The target is an OmpA family protein from Trabulsiella odontotermitis.

Target sequence: NVSEIQLIGFTDAIGSRDANLRLSEARADTVRSLLIAQGIKPEMINNTMGQGVAQTAEGCGTRASQQDAGCNANSRRVDILVRGN

Starting nanobody, numbered sequentially along the chain: QVQLQESGGGLVQAGGSLRLSCAASGQTSLGLLMGWFRQAPGKEREFVALIALISGRKYYADSVQGRFTISRDNAETTVYLQMNSLKPEDTAVYYCAAEDLVNGDGFPFTEYWGQGTQVTVSS

All structures and effects on binding described here come from prediction, and none from a laboratory test.

The first variant makes the binder changes L33F, S55K and Y59R. Predicted affinity falls far below that of the incumbent, the best design so far, which for now is the starting nanobody. Originally, Leu33 rests against the target's helical Ala26 and Arg27, Ser55 hydrogen-bonds to its Asp29, and Tyr59 lies on its Glu25 and Ala26. The variant cannot be placed reliably. Positive charges near those acidic residues look attractive, but the longer, bulkier side chains may not fit.

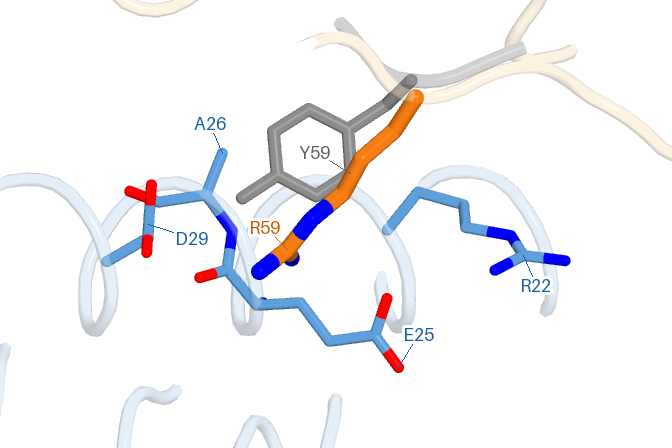
Y59R near target Arg22, Glu25, Ala26 and Asp29, with the old side chain gray, the new one orange and target residues blue. Throughout, dashed lines are the polar contacts of just the one model drawn; the text follows the consensus of the predictions, so the two can differ.

Relative to the incumbent, Y59R, G106D and F107R weaken the predicted association. In the incumbent's CDR3, Gly106 forms a backbone hydrogen bond with the target's strand residue Val78, and Phe107 sits against target Ile80. No dependable pose emerges for the variant. Burying charges beside this hydrophobic strand is plausibly costly, although the loss of Tyr59 may also contribute.

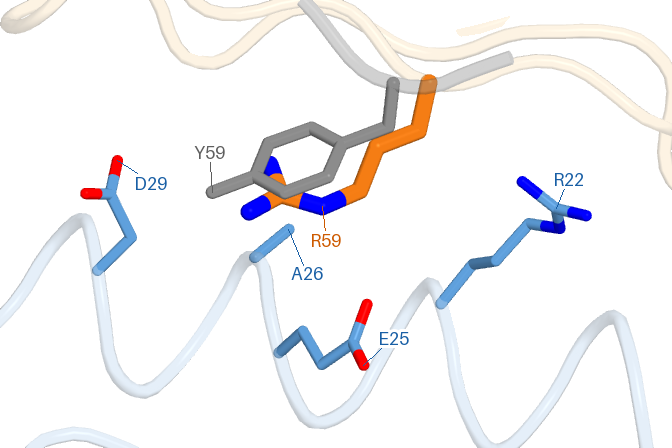
Y59R beside target Arg22, Glu25, Ala26 and Asp29.

For the I54N, Y59R, G106W and F107E variant, we'd expect much weaker binding than the incumbent's. Binder Ile54 normally meets the target's Ser33 and Leu34. Both it and Phe107 give up hydrophobic side chains for polar ones, while tryptophan adds bulk where glycine approaches the target strand. The resulting placement is uncertain. Y59R has appeared in each setback so far, but never alone.

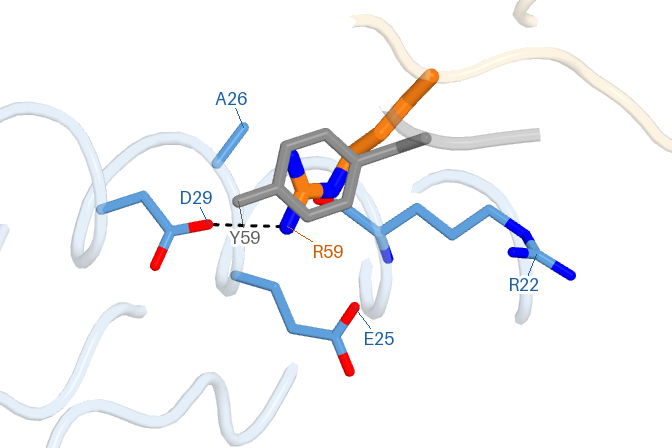
Y59R with target Arg22, Glu25, Ala26 and Asp29.

Next come L50F, I54P and F109Q. Predicted affinity worsens sharply, and the binder finds no convincing position. In the incumbent, Leu50 touches target Leu23, while Phe109 nestles against target Arg27, Val31 and Val78 and bonds through its backbone to target Arg76. That ring bridges helix and strand, and glutamine probably fills the space poorly. Proline may also distort CDR2.

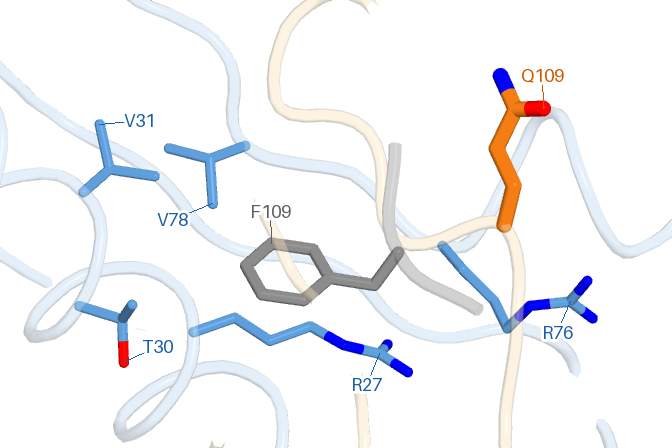
F109Q, overlaid on the earlier design's pose, with target Arg27, Thr30, Val31, Arg76 and Val78.

Relative to the incumbent, L50K, G106D, F109Y and E111W greatly weaken the modelled association. Binder Glu111 forms a salt bridge with target Arg27 and leans on target Arg76, and tryptophan cannot supply that charge. Lysine replaces the hydrophobic partner of target Leu23, and tyrosine adds a hydroxyl to the enclosed ring at 109. Without a trustworthy pose, these remain possible explanations only.

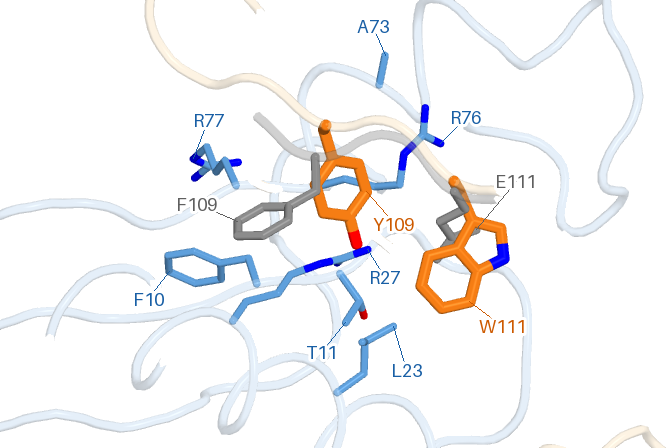
F109Y and E111W, overlaid on the earlier design's pose, near target Leu23, Arg27, Arg76 and Arg77.

For S55A, F107L and F109H, we'd expect weaker binding than the incumbent's. Alanine lacks the hydroxyl that Ser55 offers target Asp29. Leucine and histidine shrink the CDR3 phenylalanines that cover target Ile80, Val31 and Val78, and histidine is more polar too. The variant's position is unresolved, but even these modest substitutions together seem to sacrifice useful fit.

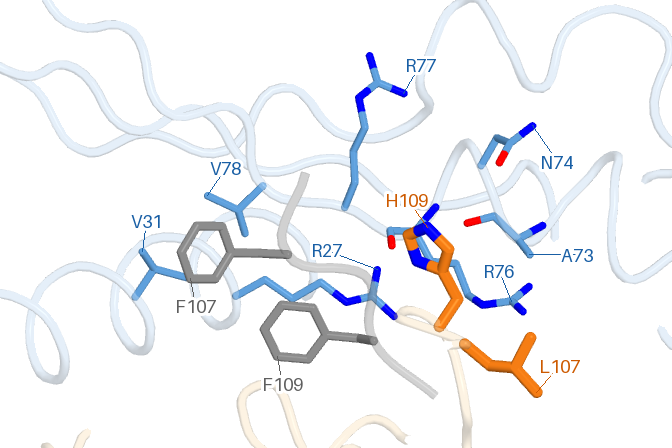
F109H and F107L near target Arg27, Val31, Arg76 and Val78.

The following variant carries S55L, G106I and F109K. Predicted affinity drops, again with no reliable placement. Leucine removes the hydrogen bond to target Asp29, and branched isoleucine restricts the backbone where Gly106 pairs with target Val78. Lysine at 109 would bring a positive charge toward target Arg27 and Arg76, a likely mismatch.

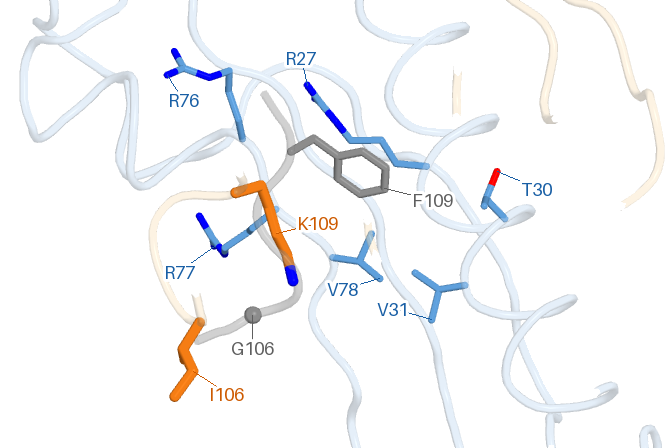
F109K and G106I near target Arg27, Val31, Arg76 and Val78.

Relative to the incumbent, L50S, I54F, R57H and Y59N weaken the predicted association considerably. Binder Arg57 normally forms a salt bridge with target Asp29, which a shorter, mostly neutral histidine is unlikely to maintain. Serine and asparagine also offer less surface to target Leu23, Glu25 and Ala26. The model cannot settle on a pose, perhaps because so much of CDR2's fit to the helix changes at once.

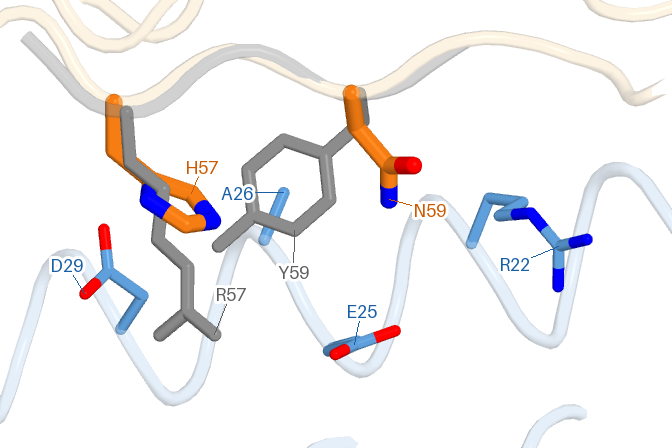
Y59N and R57H, overlaid on the earlier design's pose, with target Arg22, Glu25, Ala26 and Asp29.

For L32R, F107Y and E111P, we'd expect stronger binding than the incumbent's, and this variant takes its place. The contacts do not readily explain the gain. Binder Arg32 only grazes target Thr30, where leucine sat firmly, and Tyr107 has no consistent partner. Pro111 stays against target Arg76 but gives up the salt bridge to target Arg27. Elsewhere, framework Trp113 gains a hydrogen bond to target Gln67. Proline might help by stiffening the end of CDR3, though its effect is not isolated.

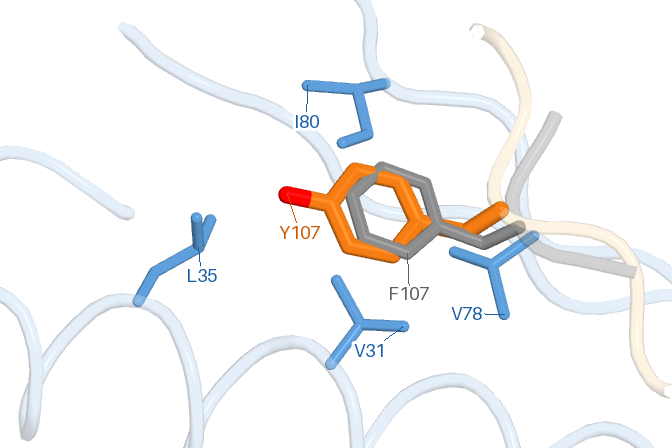
F107Y near target Val31, Leu35, Val78 and Ile80.

On this new background come L33T, A52W and F109Q. Predicted affinity declines steeply, and no credible pose remains. Binder Ala52 lies just within reach of target Asp29 and Thr30, so tryptophan may crowd the helix. Threonine offers less hydrophobic surface to target Ala26 and Arg27, and glutamine removes the ring lying against target Arg27 and the stretch from Arg76 to Val78.

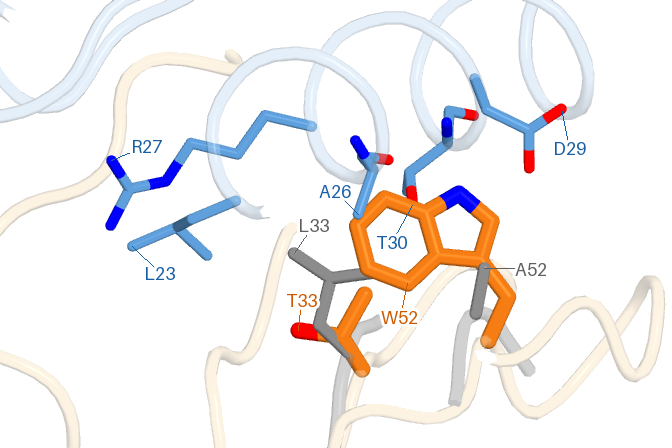
A52W and L33T, overlaid on the earlier design's pose, near target Ala26, Arg27, Asp29 and Thr30.

Relative to the incumbent, S55P, G106R and Y107W greatly weaken the predicted association. Positions 106 and 107, previously without steady partners, both form backbone hydrogen bonds to target Val78. Arg106 also makes a salt bridge with target Asp79, Trp107 reaches target Val31 and Leu35, and binder Tyr59 gains a hydrogen bond to target Asp29. However, Arg106 presses against the like-charged target Arg77, Pro55 loses serine's bond to Asp29, and binder Ile54 leaves target Ser33 and Leu34. The new contacts apparently fail to offset these costs.

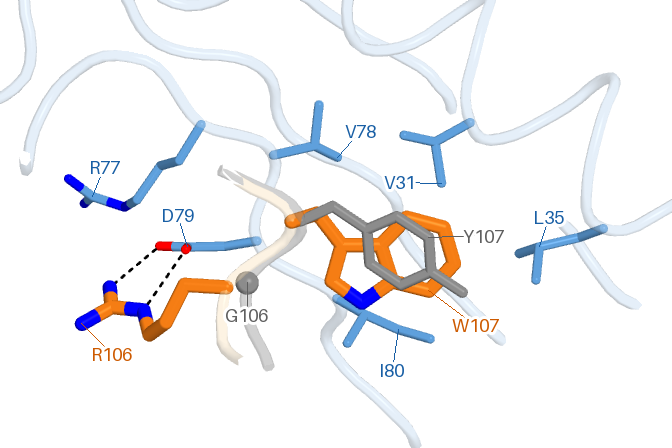
Y107W and G106R near target Val31, Leu35, Arg77, Val78 and Asp79.

For L33I, I54D and P108I, we'd expect stronger binding than the incumbent's, so all three are carried forward. Binder Ile33 keeps leucine's contacts with target Ala26 and Arg27. Asp54 only brushes the helix that isoleucine rested on, and Ile108, like proline, merely skims the target around Arg76. The gain may be indirect: binder Phe109 shifts from target Arg77 and Val78 toward Thr30, binder Glu99 reaches target Leu23, and binder Asp62 moves away from the like-charged target Asp18.

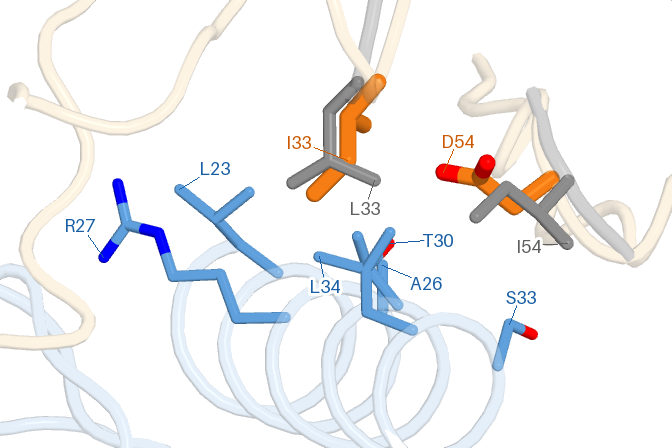
L33I and I54D near target Ala26, Arg27, Thr30, Ser33 and Leu34.

The next changes are R32E, N103A, I108E and P111E. Predicted affinity deteriorates markedly. Binder position 32 still meets target Thr30, position 103 remains unengaged, and position 108 stays peripheral. Glu111 restores the salt bridge to target Arg27 but also sits near target Asp12. That repulsion, the added negative charge overall or the loss of proline's rigidity could be responsible. A recovered salt bridge does not guarantee a better design.

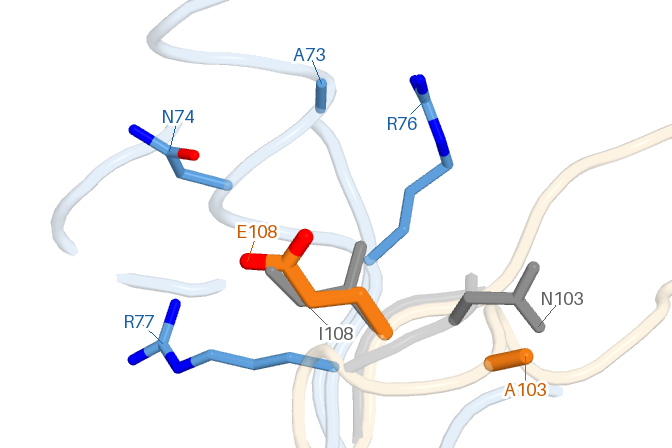
I108E and N103A, with target Ala73, Asn74, Arg76 and Arg77.

Relative to the incumbent, L30R, G31L, L50G and G106S strengthen the predicted association, and this variant becomes the incumbent. None of the new residues touches the target consistently, and Gly50 gives up leucine's contacts with target Arg22 and Leu23. Instead the framework engages: binder Phe37 meets target Leu23, Glu44 meets target Thr62, and Arg45 hydrogen-bonds to target Gln67. Binder Arg57 loosens against target Asp29, and Glu99 leaves Leu23. Removing the side chain at 50 may let the framework settle closer, although the accompanying changes could matter too.

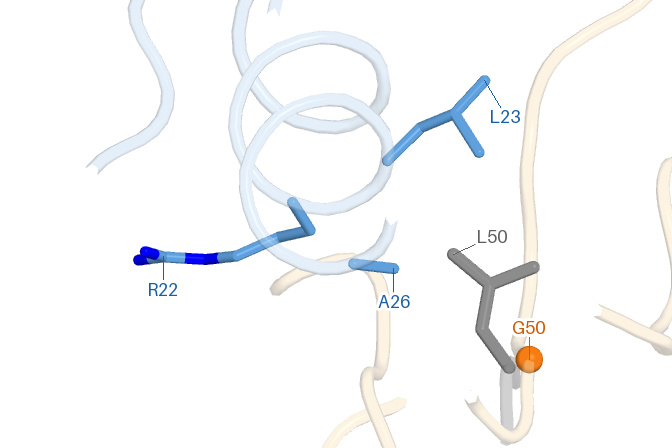
L50G near target Arg22, Leu23 and Ala26.

For L101A, Y107F and I108T, we'd expect binding on par with the incumbent's, which stays in place. By now binder Tyr107 lies against target Val31 and Ile80 and forms a backbone hydrogen bond with Val78. Phenylalanine preserves all this and adds target Leu34, suggesting that the hydroxyl is dispensable. Positions 101 and 108 make only glancing contact before and after. Binder Ser106 gains a hydrogen bond to target Asp79, and Phe109 settles against target Arg76 and Arg77, without a net predicted benefit.

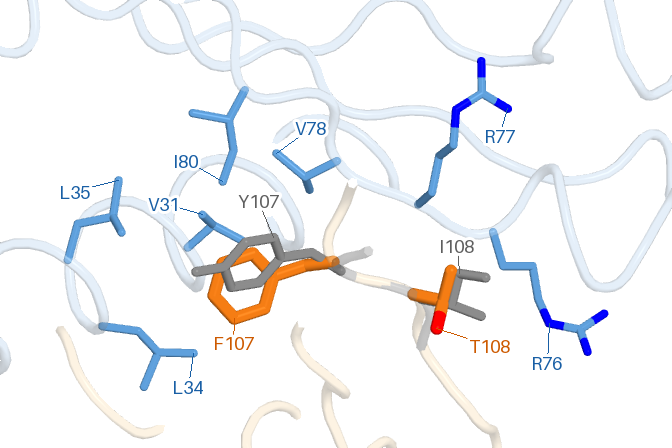
Y107F and I108T near target Val31, Leu34, Arg76, Val78 and Ile80.

Another variant introduces I33Y, Y59L, Y107D and I108M. Predicted affinity falls a long way, and the binder's placement becomes uncertain. Tyrosine may be too large for the space Ile33 occupies against target Ala26 and Arg27. Leucine cannot reproduce the hydrogen bond that binder Tyr59 now makes to target Asp29, and aspartate at 107 would face the hydrophobic target residues Val31 and Ile80.

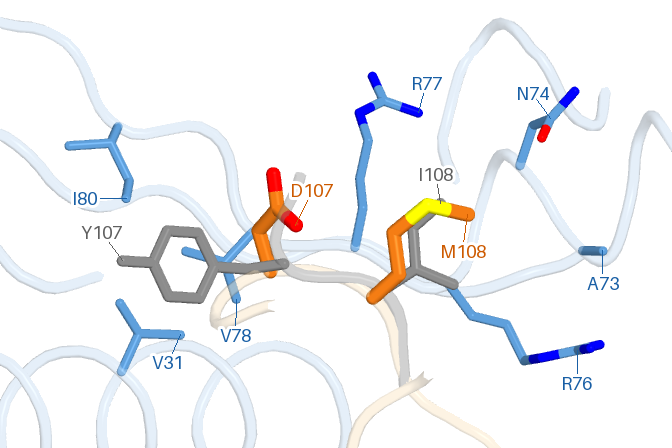
Y107D and I108M near target Val31, Arg76, Val78 and Ile80.

Relative to the incumbent, R32Y, A52I, Y107R and F109Y substantially weaken the modelled association. Binder Tyr32 keeps arginine's contacts with target Thr30 and Leu34. Ile52 presses on target Ala26, which alanine hardly reached, and nearby binder Ser55 loses its bond to target Asp29. Arg107 retains target Val78 and Ile80, and Tyr109 adds hydrogen bonds to target Arg76 and the backbone of Arg27, but both lose target Val31. Uncovering that valine and crowding CDR2 plausibly outweigh the new bonds.

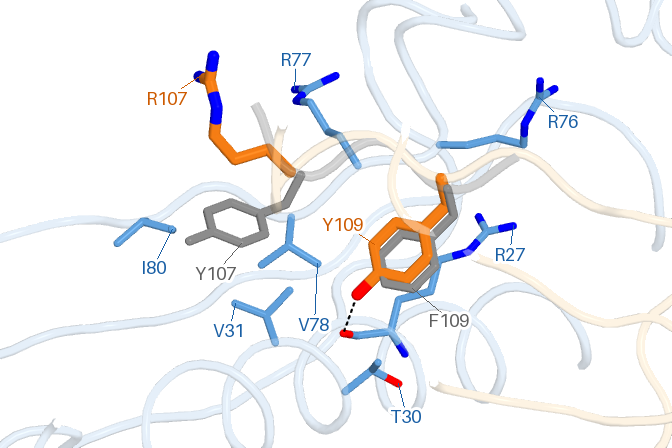
F109Y and Y107R near target Arg27, Thr30, Val31, Arg76, Val78 and Ile80.

The best design overall carries L32R, F107Y and E111P, then L33I, I54D and P108I, and then L30R, G31L, L50G and G106S. It is predicted to bind far better than the starting nanobody, with a confidently modelled interface.

Final sequence: QVQLQESGGGLVQAGGSLRLSCAASGQTSRLRIMGWFRQAPGKEREFVAGIALDSGRKYYADSVQGRFTISRDNAETTVYLQMNSLKPEDTAVYYCAAEDLVNGDSYIFTPYWGQGTQVTVSS

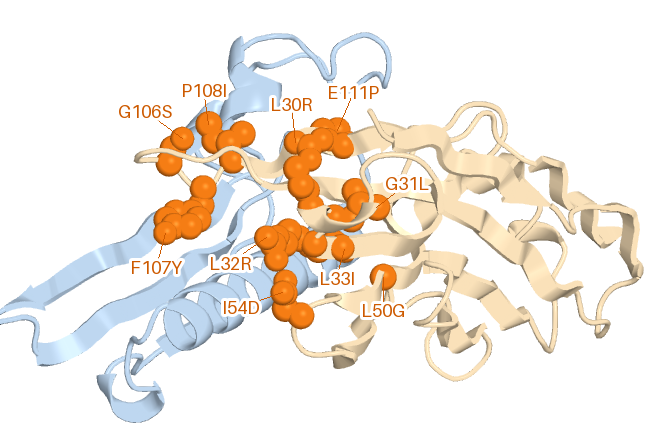
The final complex, with the target pale blue, the binder pale orange and side chains that differ from the start as orange spheres.

Because every variant combines several changes, preferences at individual positions are inferences. The predictions favor aromatic rings in CDR3 over the hydrophobic patch formed by target Val31, Val78 and Ile80: phenylalanine at binder 109 and tyrosine or phenylalanine at 107, with backbone hydrogen bonds to target Arg76 and Val78. Along the target helix, they favor leucine or isoleucine at binder 33, Glu99 paired with target Arg27, and Ser55, Arg57 and Tyr59 as polar partners for target Asp29.

They also favor small residues at binder 50, 52 and 106, specifically glycine, alanine and serine in the best design, and accept proline at 111. The binder's framework completes the interface, with Phe37 and Phe47 covering target Leu23, Asp62 pairing with target Arg22, and Glu44, Arg45, Glu46 and Trp113 hydrogen-bonding to target loops. The changes to avoid, judging by the variants predicted to lose affinity, are charges at 107, replacement of Phe109, Ser55 or Tyr59, and added bulk at 33, 52 or 106.